Designing a minibinder for autophagy-related protein 8

The target is autophagy-related protein 8: MRSKFKDEHPFEKRKAEAERIRQKYNDRIPVICEKVEKSDIATIDKKKYLVPADLTVGQFVYVIRKRIKLSPEKAIFIFVDEVLPPTAALMSSIYEEHKDEDGFLYITYSGENTFGEAL

The starting binder is a 90-residue miniprotein: EEEEEEEEEKEEALEFFRSLLEFFKRNKKFPGLYRELKKEIKKFMKEVEENPDDSELIEESFIFYLAILFRNNPEDLDALFDFINAFRDR

This is the structural model for those sequences.
Amino acid sequence: MRSKFKDEHPFEKRKAEAERIRQKYNDRIPVICEKVEKSDIATIDKKKYLVPADLTVGQFVYVIRKRIKLSPEKAIFIFVDEVLPPTAALMSSIYEEHKDEDGFLYITYSGENTFGEAL
Amino acid sequence: EEEEEEEEEKEEALEFFRSLLEFFKRNKKFPGLYRELKKEIKKFMKEVEENPDDSELIEESFIFYLAILFRNNPEDLDALFDFINAFRDR
């Protein structure tokens, strides 16, 4: 999936921002979170987040569910590099393994798990 | 210059944190946790005062911190998010 944040902001500006954030808030992870374009799940108008390094993936998903006010019976999935990360994994661990060259961690969310098939 | 817009975002973030303090203060379920929360809320409010251009990022960061703090109290976390969403819908 193509990131709108990357389309809207040149690489050097994204890199400078991520470096600024990491230097100023060194216990937090800079995250870009965007909806998979084709998904019918609600869109969050805020893409850029600072998350605590010791936040789990499951806790991140919980907060996103609440932000989009997702009904309890509806599913939400997050993807990092097009794969579903383990819910018990720490965001700091995901960051170290999957951070972009610009220093942001890119996450997408969807109401469907189709990205898990790695097409 | 965008000083007016930055001041509005700063004041909204501070109002959010003040509203959270009031919510926790009035909710008798959290007396011991309130002391810890008050300290953390004051810390984040100071970050907003010192970094007004990061006001929304700092506010959002605290919301994720709440998920950590209440990891063993899911009913309380649900109630907090009902409050947060209602505040943001105003």

The binder's third helix lies across the target's K48–P52 strand and a hydrophobic patch formed by L55, F60 and V63, while its fourth helix meets target Y62 and K66. Basic target residues, including K24, R28, K46 and R67, line the rim. All structures and binding effects here are computed predictions, not laboratory findings.

Each design is built on and compared with the baseline, the best design so far. Mutations are always in the binder, and the partners named for them belong to the target.

1. Are E56F, A67D and F81V bad news for binding? E56 pairs with K46, A67 grazes the hydrophobic patch, and F81 rests on Y62, V63 and K66. Yes, predicted binding suffers. F56 finds no steady partner, V81 keeps only K66, and D67 sits against Q59 and V63. Lost packing and a charge beside a greasy surface may both contribute.

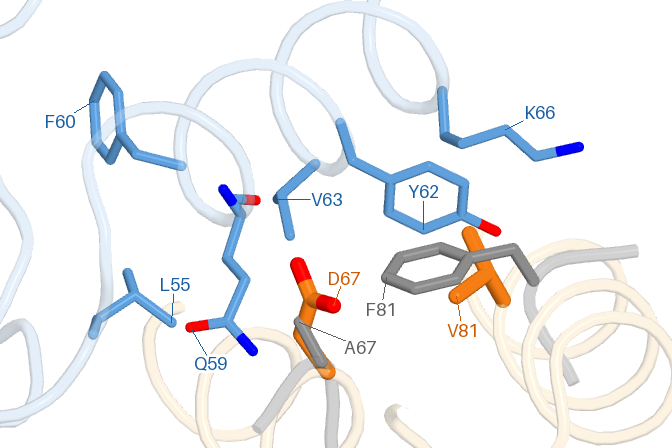
A67D and F81V near target Q59, Y62, V63 and K66, with old side chains gray, new ones orange and target residues blue. The close-ups each come from a single predicted structure, whose polar contacts are dashed; the description keeps to bonds found in a majority of the models.

2. Weaker or stronger: the binder with F44D, L77D, D78Q and R88Q? F44 touches R28, L77 touches Y62, D78 bonds to Y62 and K66, and R88 sits near the like-charged R67. Weaker, the model says. D77, Q78 and Q88 hydrogen-bond to Y62, K66 and R67 respectively, and D44 hardly reaches R28. The new bonds apparently cannot repay the lost packing and salt bridge.

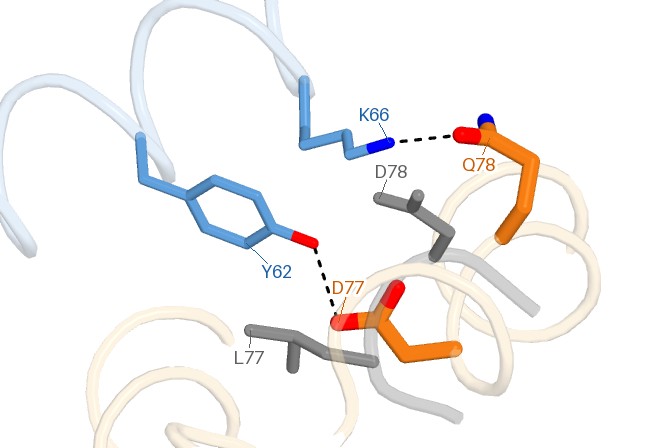
D78Q and L77D beside target Y62 and K66.

3. What do E47M, E56F, S61P and F81L mean for target engagement? E47 and E56 form salt bridges with R28 and K46, S61 touches L50, and F81 covers Y62, V63 and K66. Probably much weaker engagement. M47 meets Y25 and F56 meets K46, but both bridges vanish, and L81 misses V63. P61 still touches L50, though proline may distort this central helix.

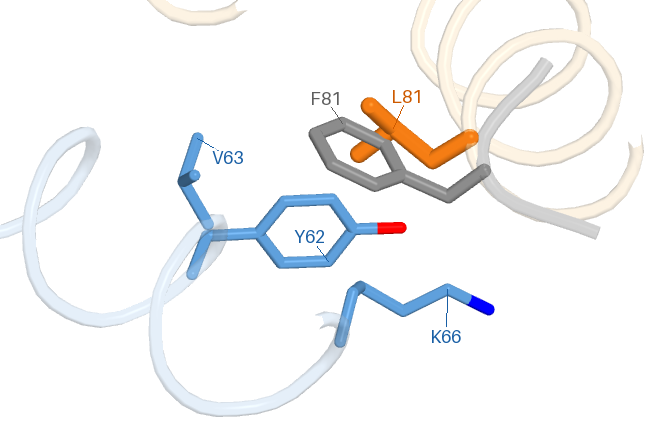
F81L beside target Y62, V63 and K66.

4. How would binding shift with E47D, F64I and F81Y? E47 pairs with R28, F81 lies on the Y62 helix, and F64 nestles among Y49, V51, P52, L55, F60 and V63. It would likely weaken. Y81 keeps the old partners, but D47 loses its bridge and the binder's I64 reaches only Y49 and L55. Isoleucine seems too short to fill this pocket.

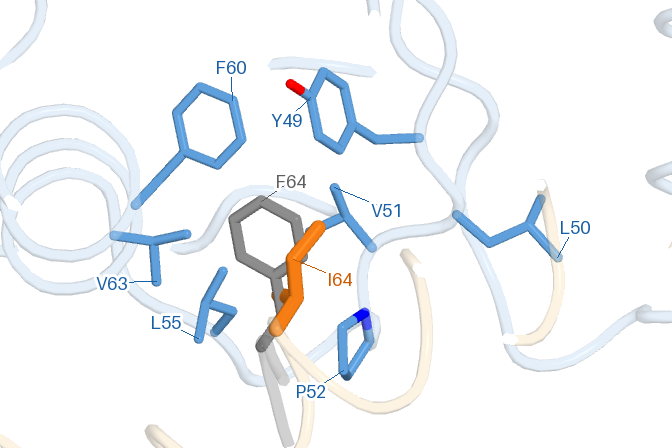
F64I among target Y49, V51, P52, L55, F60 and V63.

5. Do E47S, S61G, F64Y and L77Y spell trouble? The original residues engage R28, L50, the hydrophobic pocket and Y62, respectively. Yes, predicted binding falls sharply. S47 loses the bridge and G61 scarcely meets L50, while both tyrosines keep the old partners. Glycine may loosen the helix, and burying the hydroxyl of Y64 could be costly.

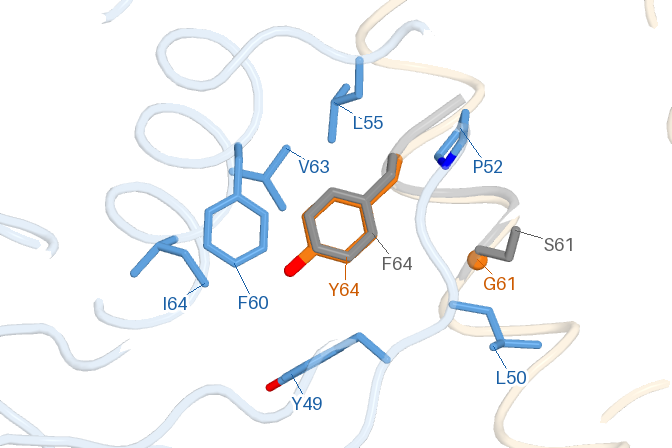
F64Y and S61G near target Y49, L50, L55, F60 and V63.

6. Is the binder weaker or stronger with S61E, F81L and R88Q? S61 touches L50, F81 covers Y62, V63 and K66, and R88 faces R67. Neither, by prediction, so the baseline stays. E61 spans R28, L50 and P52, forming a salt bridge with R28, and Q88 hydrogen-bonds to R67. These gains may be offset by lost packing, including that between position 81 and V63.

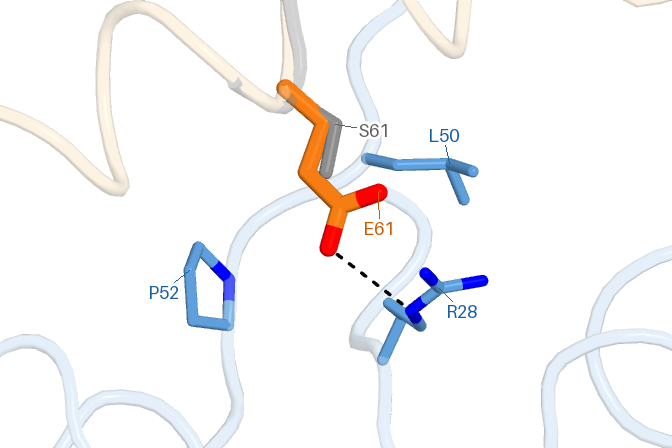
S61E beside target R28, L50 and P52.

7. What follows for engagement from L57F, I58M, E60Q and S61K? L57 lies along K48, Y49 and L50, I58 touches Y25, E60 touches Y49 and pairs with R67, and S61 meets L50. Probably far weaker engagement. F57 loses Y49, M58 only brushes Y25, and Q60 trades its salt bridge for hydrogen bonds to the target backbone. K61 brings positive charge beside R28, whose bridge to binder E47 disappears, suggesting repulsion.

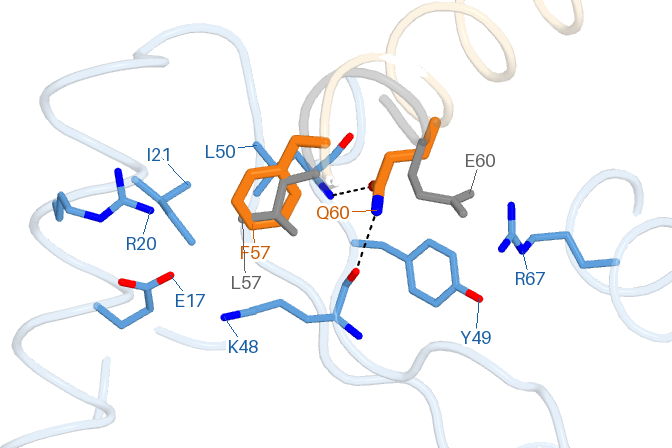
L57F and E60Q near target K48, Y49, L50 and R67.

8. Where would binding go with I58F, E60D, A67Y and F81H? I58 touches Y25, E60 engages Y49 and R67, A67 skims L55, Q59 and V63, and F81 covers Y62, V63 and K66. It would likely weaken greatly. F58 keeps Y25, and D60 bridges both K46 and R67. Y67 takes over Y62 and V63, leaving H81 only K66, while binder E56 and D78 lose their salt bridges. The bulky tyrosine may be crowding the fourth helix away.

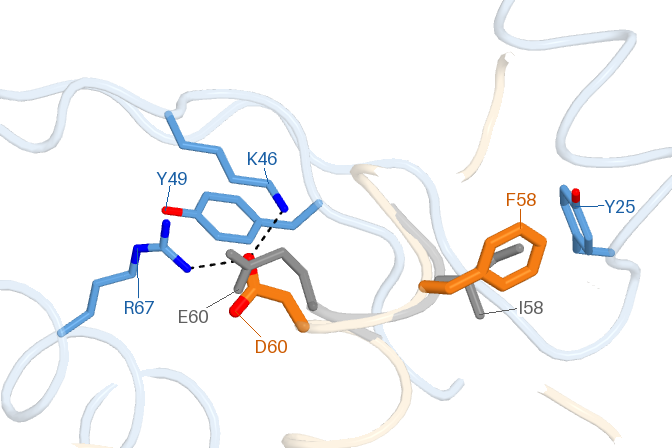
E60D and I58F near target Y25, K46, Y49 and R67.

9. Are L57W, I68Q and R88N bad news? L57 lies along the strand, I68 touches P52, D54 and L55, and R88 is near R67. Yes, binding is expected to suffer. Yet W57 extends to E17, I21, P30 and F104, hydrogen-bonding to E17, and Q68 bonds to D54. N88 hardly touches R67, and binder E47 loses its bridge to R28. With so much gained, the contacts do not readily explain the decline.

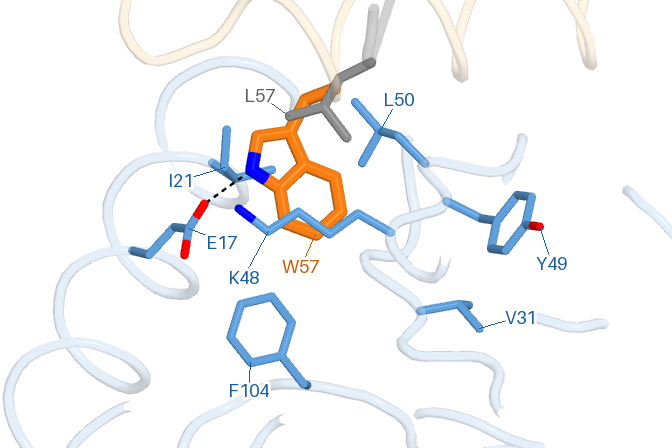
L57W among target E17, I21, K48, Y49, L50 and F104.

10. Weaker or stronger with E47D, A67L and D78H? E47 pairs with R28, A67 makes only glancing contact, and D78 bonds to Y62 and K66. Weaker, in the prediction. D47 keeps the bridge and L67 meets Q59 and Y62, but H78 gives up both bonds and binder N85 loses K66 and K69. A looser fourth helix is a plausible cause.

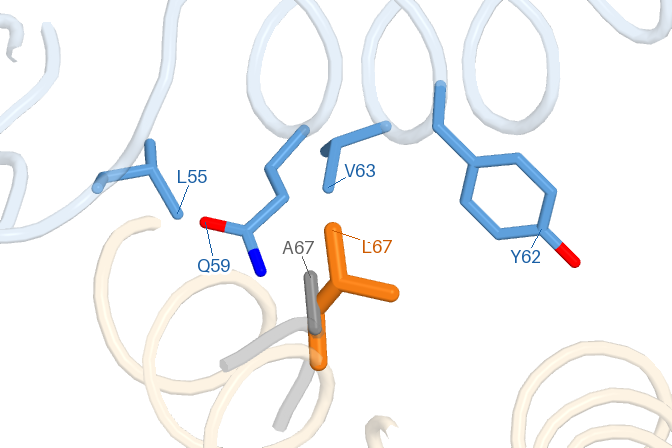
A67L near target L55, Q59, Y62 and V63.

11. What would F44L, S61R and F64A do to engagement? F44 rests on R28, S61 touches L50, and F64 fills the pocket. Probably weaken it drastically. No reliable bound arrangement emerges, so the new contacts are unknown. On chemical grounds, alanine would leave the pocket empty and arginine could repel R28.

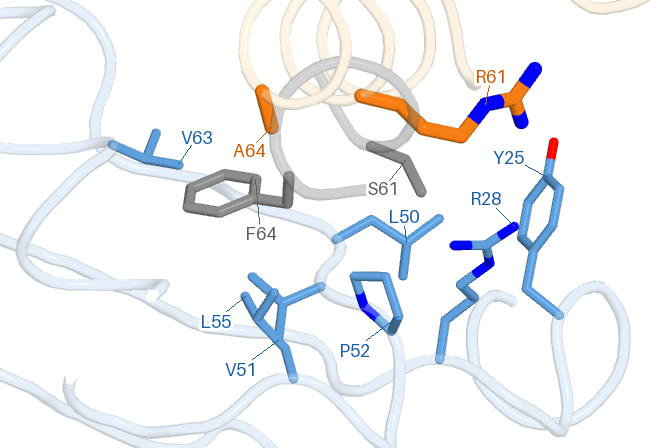
F64A and S61R near target R28, L50, V51, L55 and V63.

12. How would binding respond to D53E, S61N, F81L and N85F? D53 has no steady partner, S61 touches L50, F81 covers Y62, V63 and K66, and N85 touches K69 and bonds to the K66 backbone. It would probably strengthen, and this design becomes the baseline. The longer E53 reaches K24 for a salt bridge, N61 hydrogen-bonds to R28 and the L50 backbone, and L81 keeps the old partners. F85 lies against K66 and R67, whose long hydrocarbon stems may suit a ring. Binder D82 also pairs with K66, and no single mutation can claim the gain.

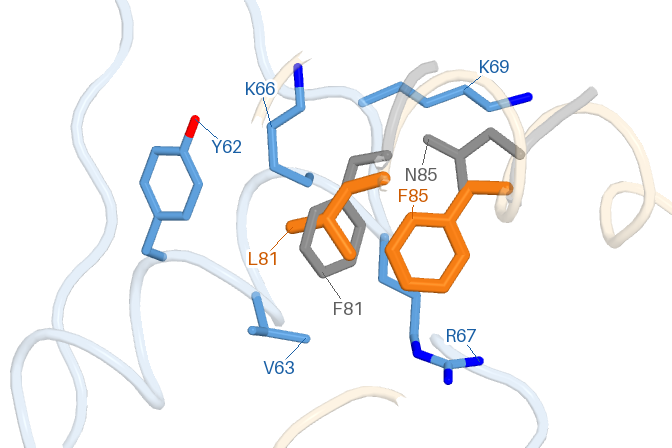
F81L and N85F beside target Y62, V63, K66, R67 and K69.

13. Do E47D, E56K and L57G hurt? E47 and E56 pair with R28 and K46, and L57 now touches I21, K48 and Y49. No, the predicted effect is about neutral, and the baseline stays. D47 holds its bridge, while K56 and G57 nearly lose touch with the target. Positions 56 and 57 may matter less than their contacts suggest, or a new bridge from binder E53 to R20 may compensate.

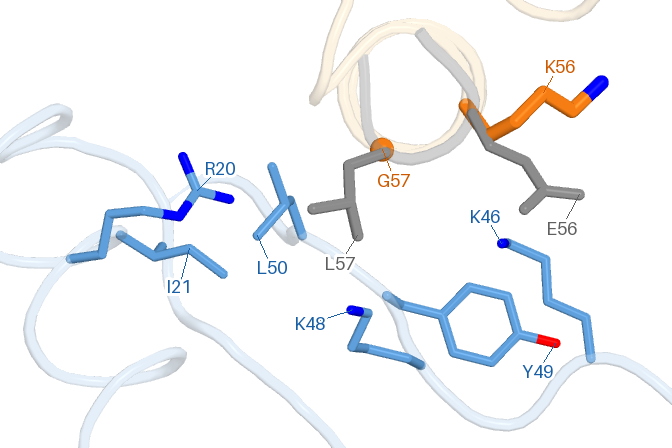
L57G and E56K near target I21, K46, K48, Y49 and L50.

14. Weaker or stronger: the binder with E2Q, N61Y and D89N? E2 has no steady contact, N61 bonds to R28 and L50, and D89 pairs with K69. Stronger, the model predicts, so all three enter the baseline. Y61 spreads across R28, L50, V51 and P52, while Q2 and N89 have no lasting partners. The broad ring is the likeliest contributor, although it is not tested alone.

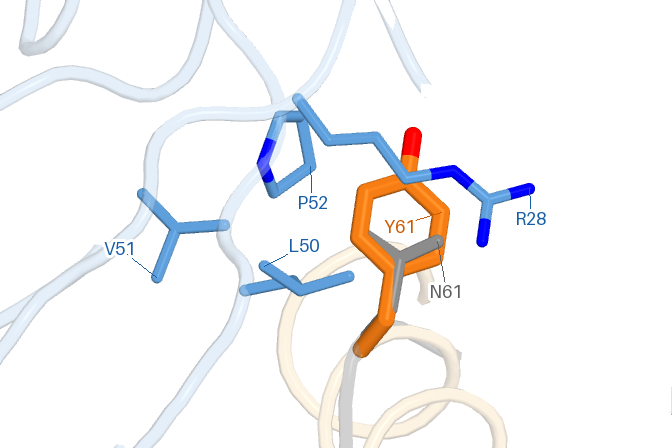
N61Y beside target R28, L50, V51 and P52.

15. How does engagement fare with E47S, E60K, A67V and F85T? E47 pairs with R28, E60 lies against K46 and Y49 and pairs with R67, A67 meets Q59, and F85 covers K66 and R67. Probably far worse, and the model cannot place the binder with confidence. K60 would put positive charge between K46 and R67, a plausible problem on top of removing an acid and a ring.

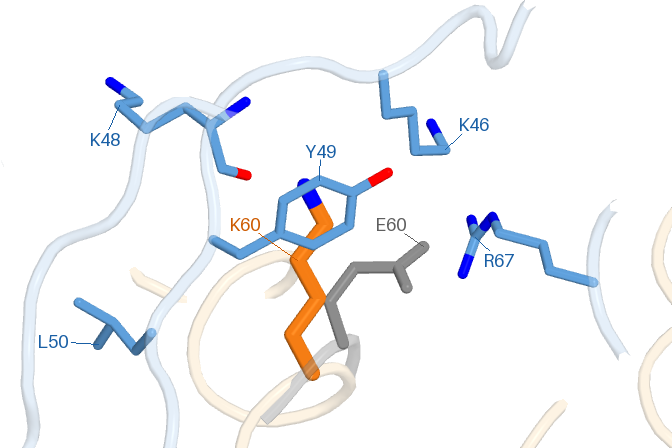
E60K, laid onto the earlier design's pose, near target K46, Y49 and R67.

16. How would binding shift with Y61A, L81F and F85N? Y61 spans R28, L50, V51 and P52, L81 touches Y62, V63 and K66, and F85 covers K66 and R67. It would likely weaken. A61 keeps only R28 and L50, N85 touches only K69, and F81 matches leucine's partners. This suggests that the rings at 61 and 85 help, without separating their effects.

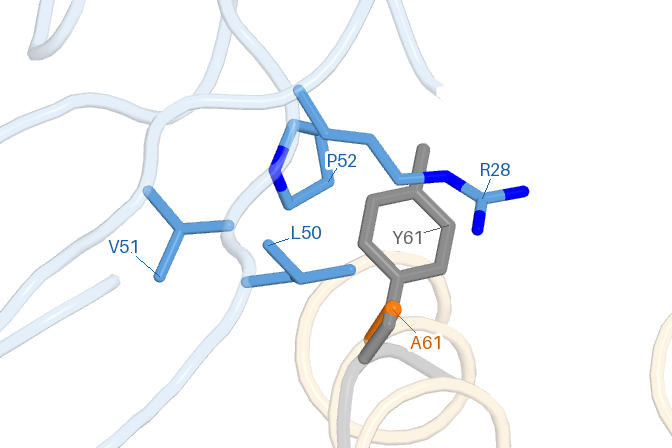
Y61A beside target R28, L50, V51 and P52.

The best design overall is design 14, which carries E2Q, D53E, S61Y, F81L, N85F and D89N relative to the start. It has a confidently modelled interface and is predicted to bind better than the starting binder.

Its sequence is: EQEEEEEEEKEEALEFFRSLLEFFKRNKKFPGLYRELKKEIKKFMKEVEENPEDSELIEEYFIFYLAILFRNNPEDLDALLDFIFAFRNR

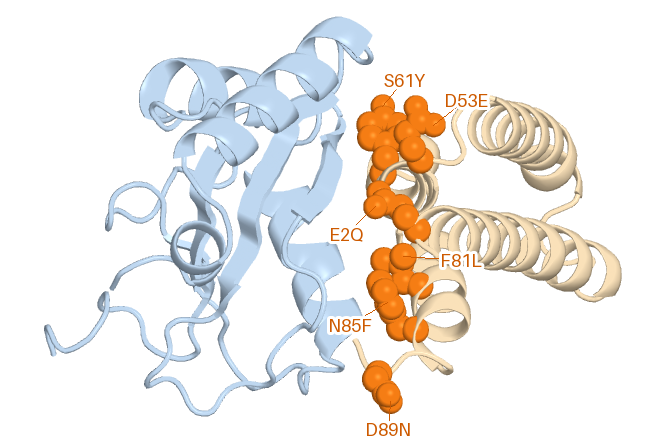
The final complex, with the target pale blue, the binder pale orange and side chains that differ from the start shown as orange spheres.

What, then, does this target want? With mutations always tested in groups, the lessons are inferences. The predictions favor a hydrophobic center: phenylalanine at binder position 64 in the pocket around target Y49, L55, F60 and V63, tyrosine at 61 over L50 and P52, leucine or phenylalanine at 81 against Y62, and phenylalanine at 85 along K66 and R67. Around it, they favor acids at binder positions 47, 53, 60 and 78, facing target R28, K24, R67 and K66, and a small alanine at 67. They disfavor positive charge at 60 or 61, proline or glycine at 61, and a smaller or more polar side chain at 64. Extra contacts alone do not ensure better predicted binding.